# Designing a nanobody against an Arthrobacter Hpt domain

The target is an Hpt domain-containing protein from Arthrobacter, possibly just one domain of it. The site is a largely helical surface with both hydrophobic and charged side chains.

Target sequence: MLPLILSPQGRVPLIDHNTLLTLADQLDNPSAVKAFILDFIHVWDERFTRLADTVSRRDHAAAMEAVLSVRTSSMMVGAARLASLASTLEESVRLNDLSGAADILPSVEACGIQTIRELALCSEAVLG

The binder is a 112-residue nanobody, numbered sequentially rather than by an antibody scheme.

Starting design: EVQLVESGGGLVQAGGSLRLSCVASGIIISTHAMAWYRQPPGNERDWVATIFYEVTLYADSVKGRFTVSRDNAKNTLYLQMNSLEPEDTATYYCWDMSNDIWGQGTLVTVSS

Structure prediction before any mutation:
């Protein structure tokens, strides 16, 4: 029997709903919160494509820009699991381990797709 | 052409102040989440501050010394840096999260 190793990213919730609720309370502007979420959704494919491309080309500086983009935007919209995966990939880039970074890309892509779907549902619920 | 152009960097003595500007053209940034990052010499880019409408967030290392702000009429993001330390020496970049666009950077050197 092969042991199952649970990754730390697998235990982190997909969406930290408290982040979005806190932002909504602080802004007192539901339209701004919805637009914020929709901007993340709209840009995701391009953001991930740039990350994958820069890591595959082994362009350290561009890969660092791309992974910081993923991590920071994910943190701000409450995409906690995606932010955690991005942090792991960011560490590989900082260590100049772009092969290790490339190994994480499929997980980032799958999580991003799941995140986009869930954030779309959250944006409708917040503004109804 | 969409651009973010940073300016205001330079040489300053420890304890001094500088104000950085990031002028946006080709896009309107008033409703965007905007951030400042910095890259110390020989190191990687690190987050400094974020602003989204009236909400501001700061890295612990700059909290209380730096203030991020925005002038929507000028389509410009600012970073007011006070009580500068040699460790603040870096190239400073602005970033538009909504469009995922980075500026070219402005160098700040803090001498001891």
């Amino acid at each position: 029997m092969l042991p199952l190793i649970l990754s730390p990213q697998g235990r982190v919730p997909l969406i930290d709903h408290n982040t979005l609720l806190t932002l909504a309370d602080q802004l007192d502007n539901p339209s701004a919160v919805k637009a914020f979420i929709l901007d993340f959704i709209h840009v995701w494919d391009e953001r991930f494509t740039r990350l994958a491309d820069t890591v595959s080309r082994r362009d350290h500086a561009a890969a660092m820009e791309a992974v910081l983009s993923v991590r920071t935007s994910s943190m701000m919209v409450g995409a906690a699991r995606l932010a955690s995966l991005a942090s792991t990939l960011e560490e590989s880039v900082r260590l100049n381990d772009l092969s290790g970074a490339a190994d994480i890309l499929p997980s980032v892509e799958a999580c991003g797709i799941q995140t986009i779907r869930e954030l779309a549902l959250c944006s409708e619920a917040v503004l109804g | 052409e969409v651009q973010l152009v940073e300016s205001g960097g330079g040489l300053v003595q420890a304890g001094g102040s500088l104000r950085l500007s990031c002028v946006a053209s080709g896009i309107i940034i008033s409703t965007h989440a905007m951030a400042w990052y910095r890259q110390p010499p020989g190191n990687e880019r690190d987050w400094v501050a974020t602003i989204f409408y009236e909400v501001t967030l700061y890295a612990d290392s700059v909290k209380g010394r730096f203030t991020v702000s925005r002038d929507n009429a000028k389509n410009t993001l600012y970073l007011q840096m006070n009580s500068l330390e040699p460790e603040d020496t870096a190239t400073y970049y602005c970033w538009d999260m909504s469009n995922d666009i980075w500026g070219q950077g402005t160098l700040v050197t803090v001498s001891s």

Every structure here is computed, and every verdict on binding is a prediction from those models, not a measurement. Substitutions are always in the binder, and each variant is built on the current lead and compared with it.

## The CDR loops at the helical face

Q: S98, in CDR3, hydrogen-bonds to and rests against target D39. What does S98R do?

A: Predicted affinity rises sharply, and this variant becomes the current lead. R98 still lies against D39 and now forms a salt bridge with it. Pairing opposite charges probably explains the gain.

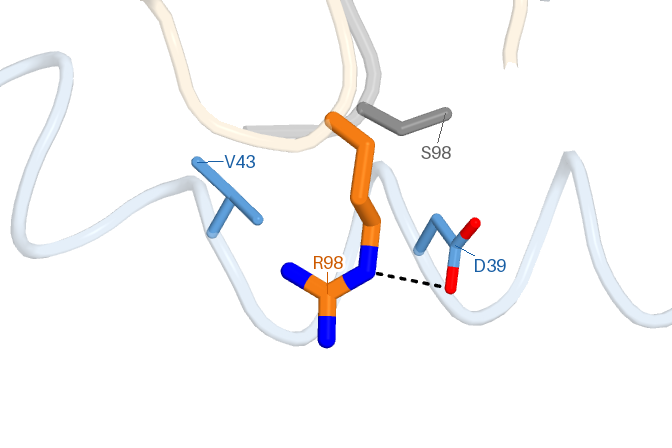
S98R beside target D39 and V43, with the old side chain gray, the new one orange and target residues blue. Throughout, dashed lines are the polar contacts of just the one model drawn; the discussion ignores those that don't recur across predictions.

Q: Binder H32, in CDR1, has no steady contact, while F52, in CDR2, touches target L23, L27 and F36. How do H32S and F52Y fare?

A: The modelled interface improves, and both are carried forward. Y52 touches target L27, A32 and F36 and hydrogen-bonds to the A32 backbone, while S32 makes no steady contact. Binder D100 also gains a salt bridge with target R47. The tyrosine hydroxyl may help, but its effect is not isolated.

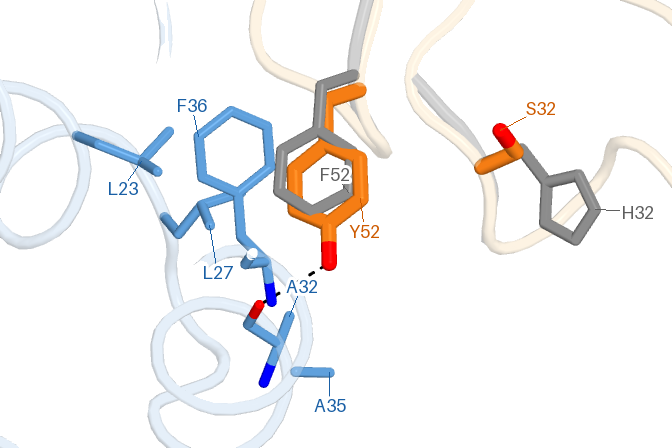
F52Y and H32S with target L23, L27, A32 and F36.

Q: T31 grazes target D39, E54 touches target L27, and W95, in CDR3, lies on target S69, T72 and S73. What follows from T31I, E54A and W95F?

A: The variant is far inferior by the score and has no reliable placement on the target. A smaller ring at 95 may cover the helix less well, though any of the three could be responsible.

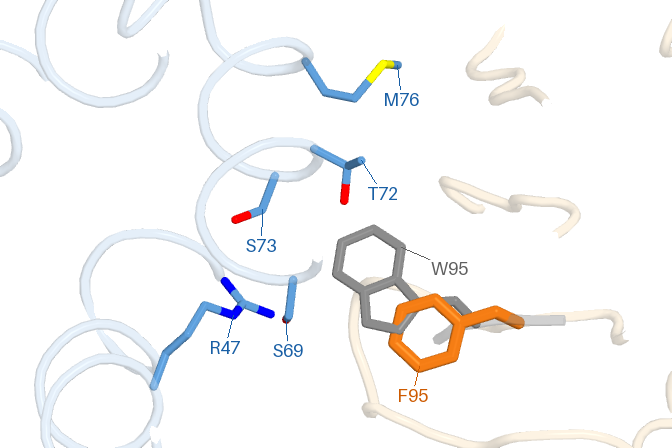
W95F with target S69, T72, S73 and M76.

Q: In CDR2, T50 touches target M76, and Y53 touches target L27 and A32. What about T50V with Y53D?

A: Predicted affinity falls steeply, and the model cannot settle on a pose. Aspartate may be a poor match for those nonpolar neighbours, but the valine's part is unknown.

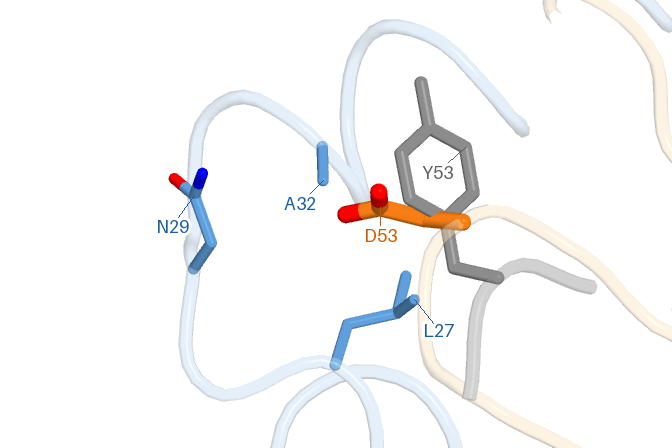
Y53D with target L27, N29 and A32.

## The charged contacts of CDR3

Q: E54 touches target L27 and R98 pairs with target D39. D100 forms salt bridges with target R47 and R50 and a hydrogen bond with S69. What happens with E54D, R98Y and D100R?

A: The modelled interaction gets much weaker, with no dependable pose. The variant removes the positive partner of D39 and puts an arginine by two target arginines, both plausible costs.

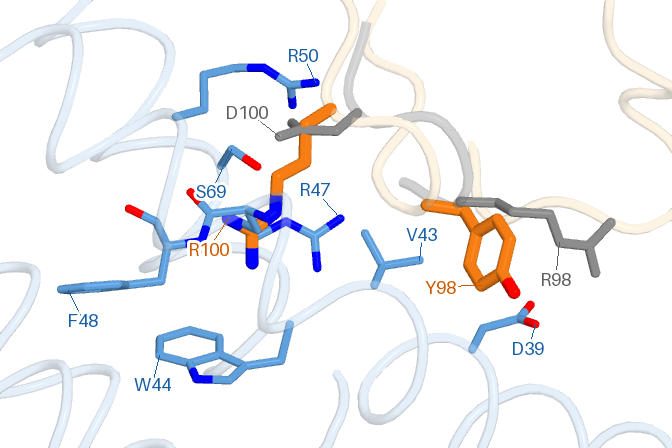
D100R and R98Y laid onto the earlier pose, with target D39, R47 and R50.

Q: What if R98D and D100M replace the partners of target D39 and of target R47 and R50?

A: This is expected to be a much weaker binder, and no convincing complex emerges. D98 would probably repel D39, and methionine cannot form salt bridges.

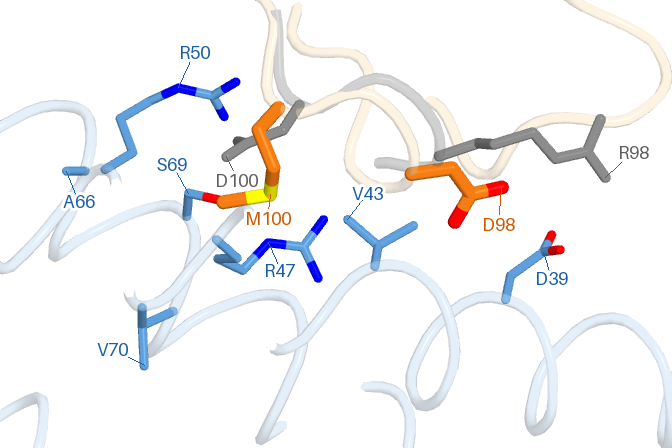
D100M and R98D laid onto the earlier pose, with target D39, R47 and R50.

Q: Y52 hydrogen-bonds to the backbone of target A32, and R98 pairs with target D39. What comes of restoring the originals with Y52F and R98S?

A: The modelled interface deteriorates badly, leaving the pose uncertain. Only H32S now separates this sequence from the start, which suggests that it cannot sustain the earlier gains alone.

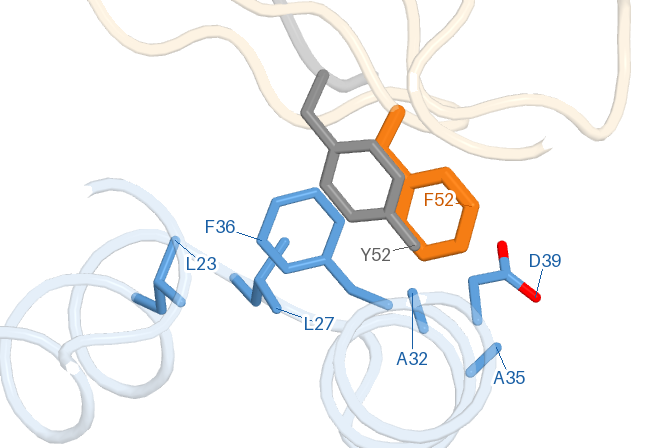
Y52F with target L23, L27, A32 and F36.

## CDR2 and its partners in CDR3

Q: Y53 lies against target L27 and A32. What does Y53N do alone?

A: Predicted affinity falls a long way. N53 has no steady contact, and neighbouring Y52 loses both its contact with L27 and its hydrogen bond to A32. In this design, the ring at 53 seems to help seat the loop.

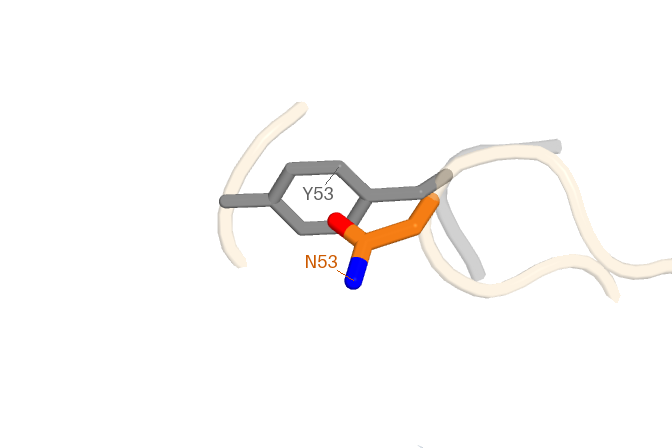
Y53N, with the old binder laid onto the new pose and no target residue close enough to draw.

Q: Y52 touches target L27, A32 and F36, E54 touches L27, and D100 pairs with target R47 and R50. How do Y52F, E54Y and D100Q fare?

A: The result is far inferior by the score. F52 touches target L27, F36 and M76 without the hydrogen bond, Y54 only brushes Q26 and L27, and binder V55 leaves L27. Q100 still reaches target R47 and S69 but forms no salt bridge. These losses may outweigh new framework contacts with target L68 and M75.

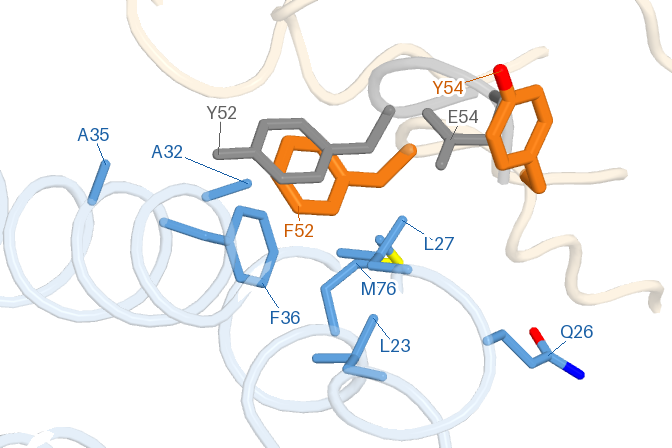
Y52F and E54Y with target Q26, L27, F36 and M76.

Q: Binder S32 has no steady contact, and D100 engages target R47, R50 and S69. What is the effect of S32H with D100E?

A: The modelled interaction gets weaker. E100 keeps the salt bridges and hydrogen bond, H32 makes no steady contact, and the framework even gains contacts, so the contacts do not explain the decline.

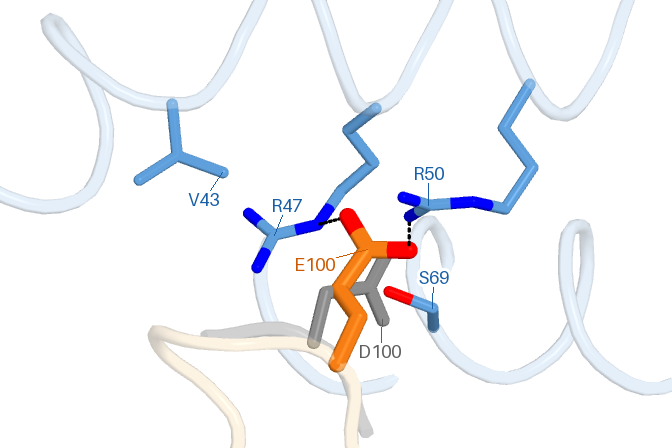
D100E with target R47, R50 and S69.

Q: E54 rests on target L27, and R98 pairs with target D39. What about E54D and R98D?

A: Predicted affinity falls heavily, and no trustworthy pose is found. Like charges at binder 98 and target D39 are a likely cause, though the shorter side chain at 54 may contribute.

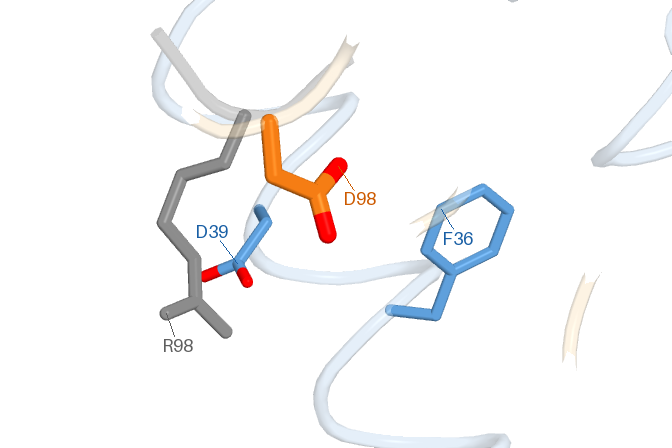
R98D with target F36 and D39.

Q: Y52 touches target L27, A32 and F36, V55 touches L23, Q26 and L27, and D100 pairs with target R47 and R50. What do Y52A, V55W and D100Q bring?

A: A much weaker binder is expected, with its position unresolved. Alanine gives up the ring against F36, and tryptophan may crowd the space valine fills. The loss of charge at 100 is a further unknown.

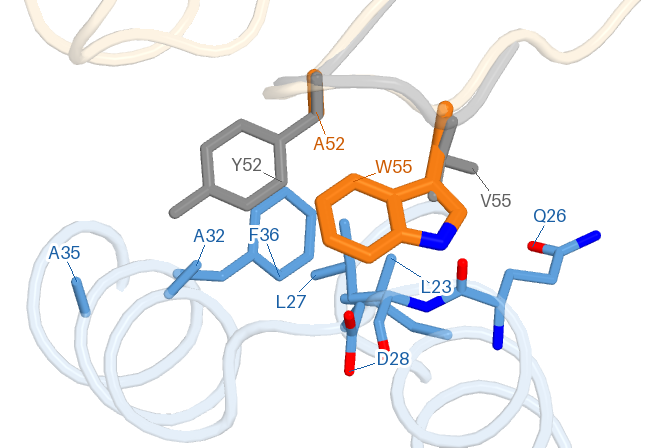
V55W and Y52A laid onto the earlier pose, with target L23, Q26, L27 and F36.

Q: Y52 and V55 together cover target L23, Q26, L27, A32 and F36. What happens with Y52D and V55E?

A: The modelled interface deteriorates severely and has no reliable arrangement. Burying acidic groups against this mostly hydrophobic patch would probably cost them their water without supplying a charged partner.

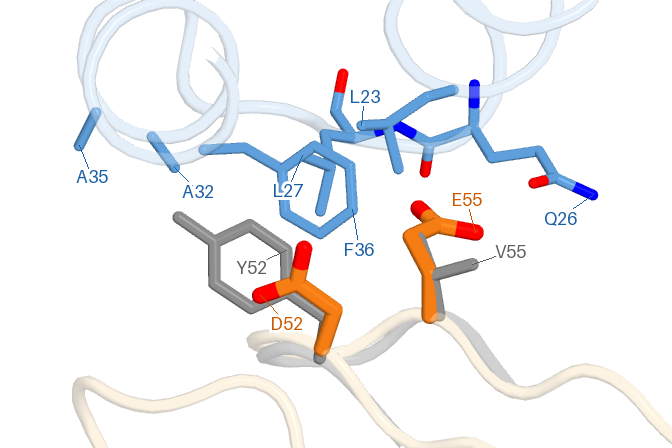
Y52D and V55E laid onto the earlier pose, with target L23, L27 and F36.

Q: Y53 touches target L27 and A32, and R98 pairs with target D39. How does Y53R with R98T compare?

A: It is far inferior by the score, and the model finds no secure placement. Threonine cannot form the salt bridge, and arginine may suit the nonpolar contacts at 53 poorly.

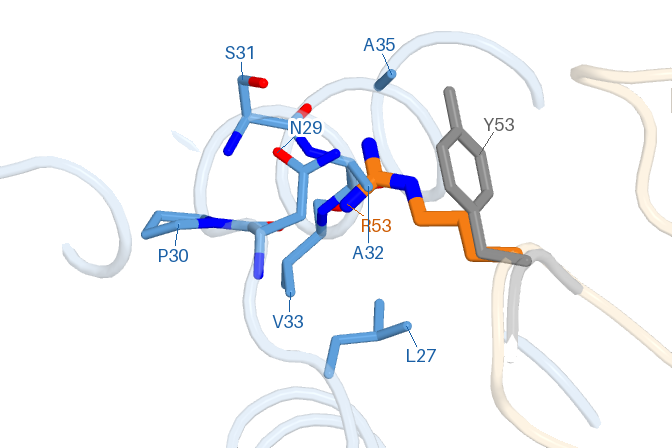
Y53R laid onto the earlier pose, with target L27, N29 and A32.

Q: Y52 hydrogen-bonds to target A32, and R98 pairs with target D39. What results from Y52F and R98Q?

A: The modelled interaction gets far weaker, again without a clear pose. Glutamine is long and polar but neutral, which hints that charge matters at 98, although the hydroxyl at 52 goes too.

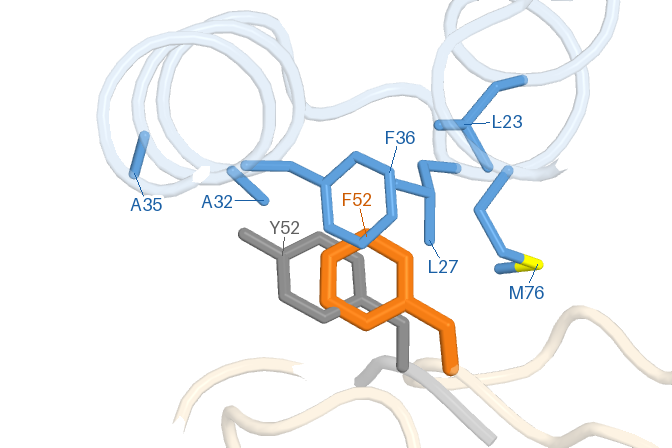
Y52F with target L27, A32, F36 and M76.

## The CDR3 tip and the interface rim

Q: N99 has no steady contact, while D100 engages target R47, R50 and S69. What do N99S and D100V do?

A: Predicted affinity rises, making this the current lead. S99 forms a backbone hydrogen bond with target R47, and V100 lies against target E46, R47 and R50. Framework E44 gains a salt bridge with target R94, and W95 a hydrogen bond with T72. The salt bridges at 100 are dispensable here, perhaps because valine fits against the nonpolar stems of those charged side chains.

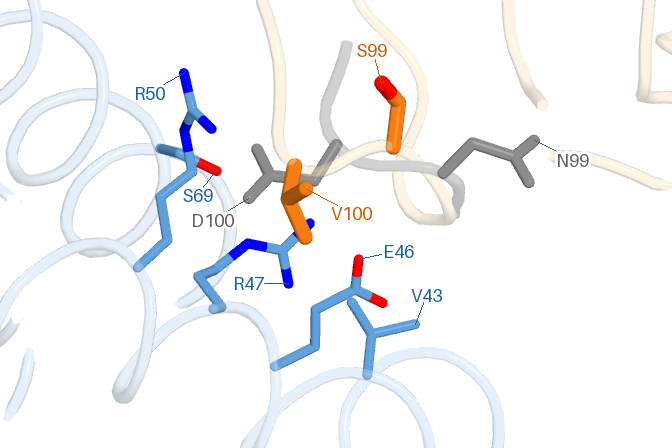
D100V and N99S with target E46, R47 and R50.

Q: R98 pairs with target D39, and S99 hydrogen-bonds to target R47. What about R98V with S99D?

A: The modelled interface deteriorates greatly, and the binder shifts. V98 touches D39 without a salt bridge, and D99 has no steady contact despite the nearby arginine. Losing both polar links probably loosens the loop.

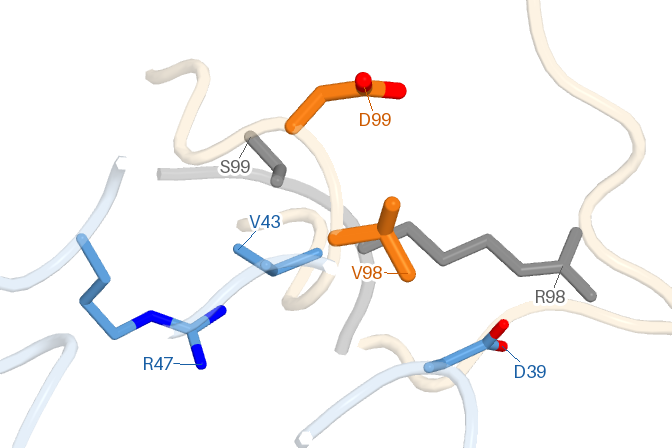
R98V and S99D with target D39, V43 and R47.

Q: S30, in CDR1, and T56, in CDR2, have no steady contacts, while Y53 touches target L27 and A32. How do S30D, Y53N and T56I fare?

A: The variant is superior by the score and becomes the current lead. D30 and I56 make no steady contacts, N53 only skims target L27, A32 and F36, and Y52 loses L27 and A32. However, binder A33 now meets target M76, and Y37 gains target L68 and a hydrogen bond to T72. Since Y53N alone hurt an earlier design, its effect appears to depend on context, perhaps through a reseating of the binder.

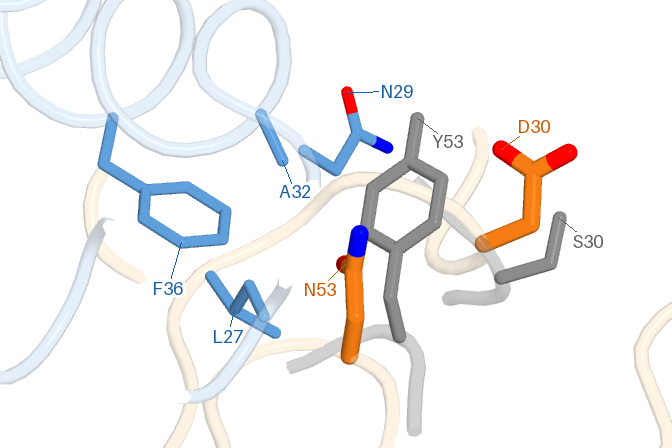
Y53N and S30D with target L27, N29, A32 and F36.

Q: V100 lies against target E46, R47 and R50. What does V100L do?

A: Predicted affinity falls sharply. L100 still touches E46 and R47 and makes a backbone hydrogen bond with R50. Elsewhere, despite some new contacts, binder A33, Y37 and R45 lose their packing against target M76, L68 and E65, respectively. The longer side chain may tilt the binder away from them.

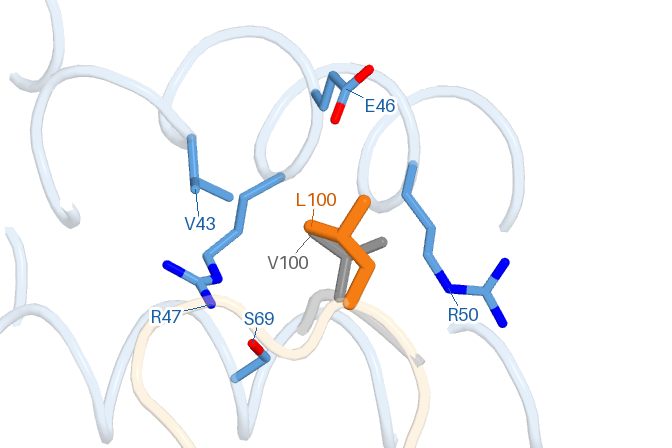
V100L with target E46, R47 and R50.

## What this target wants

The best design overall carries S30D, H32S, F52Y, Y53N, T56I, S98R, N99S and D100V. Its modelled interface is confident, and it is expected to be a much stronger binder than the start.

Final design: EVQLVESGGGLVQAGGSLRLSCVASGIIIDTSAMAWYRQPPGNERDWVATIYNEVILYADSVKGRFTVSRDNAKNTLYLQMNSLEPEDTATYYCWDMRSVIWGQGTLVTVSS

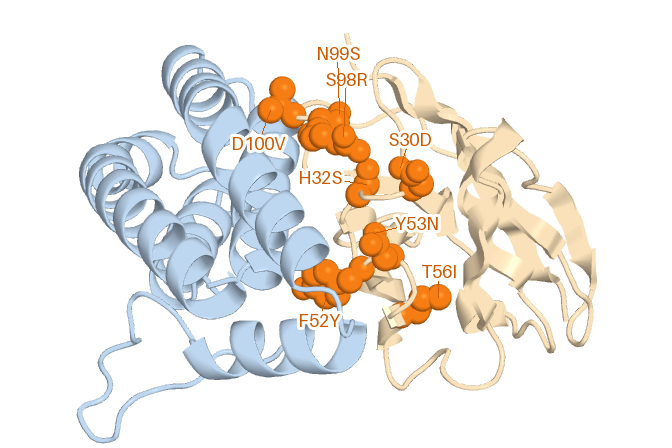
The final complex, with the target pale blue, the binder pale orange and side chains that differ from the start as orange spheres.

The predictions favor arginine at binder 98, paired with target D39. Every variant that replaces it fares far worse, though always with other substitutions. They also favor serine at 99 with a compact valine at 100, against target E46, R47 and R50.

On the hydrophobic patch, they favor tyrosine at 52, which finally touches target L23, F36 and M76 and hydrogen-bonds to the M76 backbone, with E54 and V55 against target L27. Binder W95 and M97 cover the area around target S73 and M76, while framework Y37, R45 and W102 hold target E65, L68 and T72. None of these five is tested alone.

The models argue against acidic residues at 98 or on the hydrophobic patch, against leucine at 100, and against removing the ring at 53 in isolation.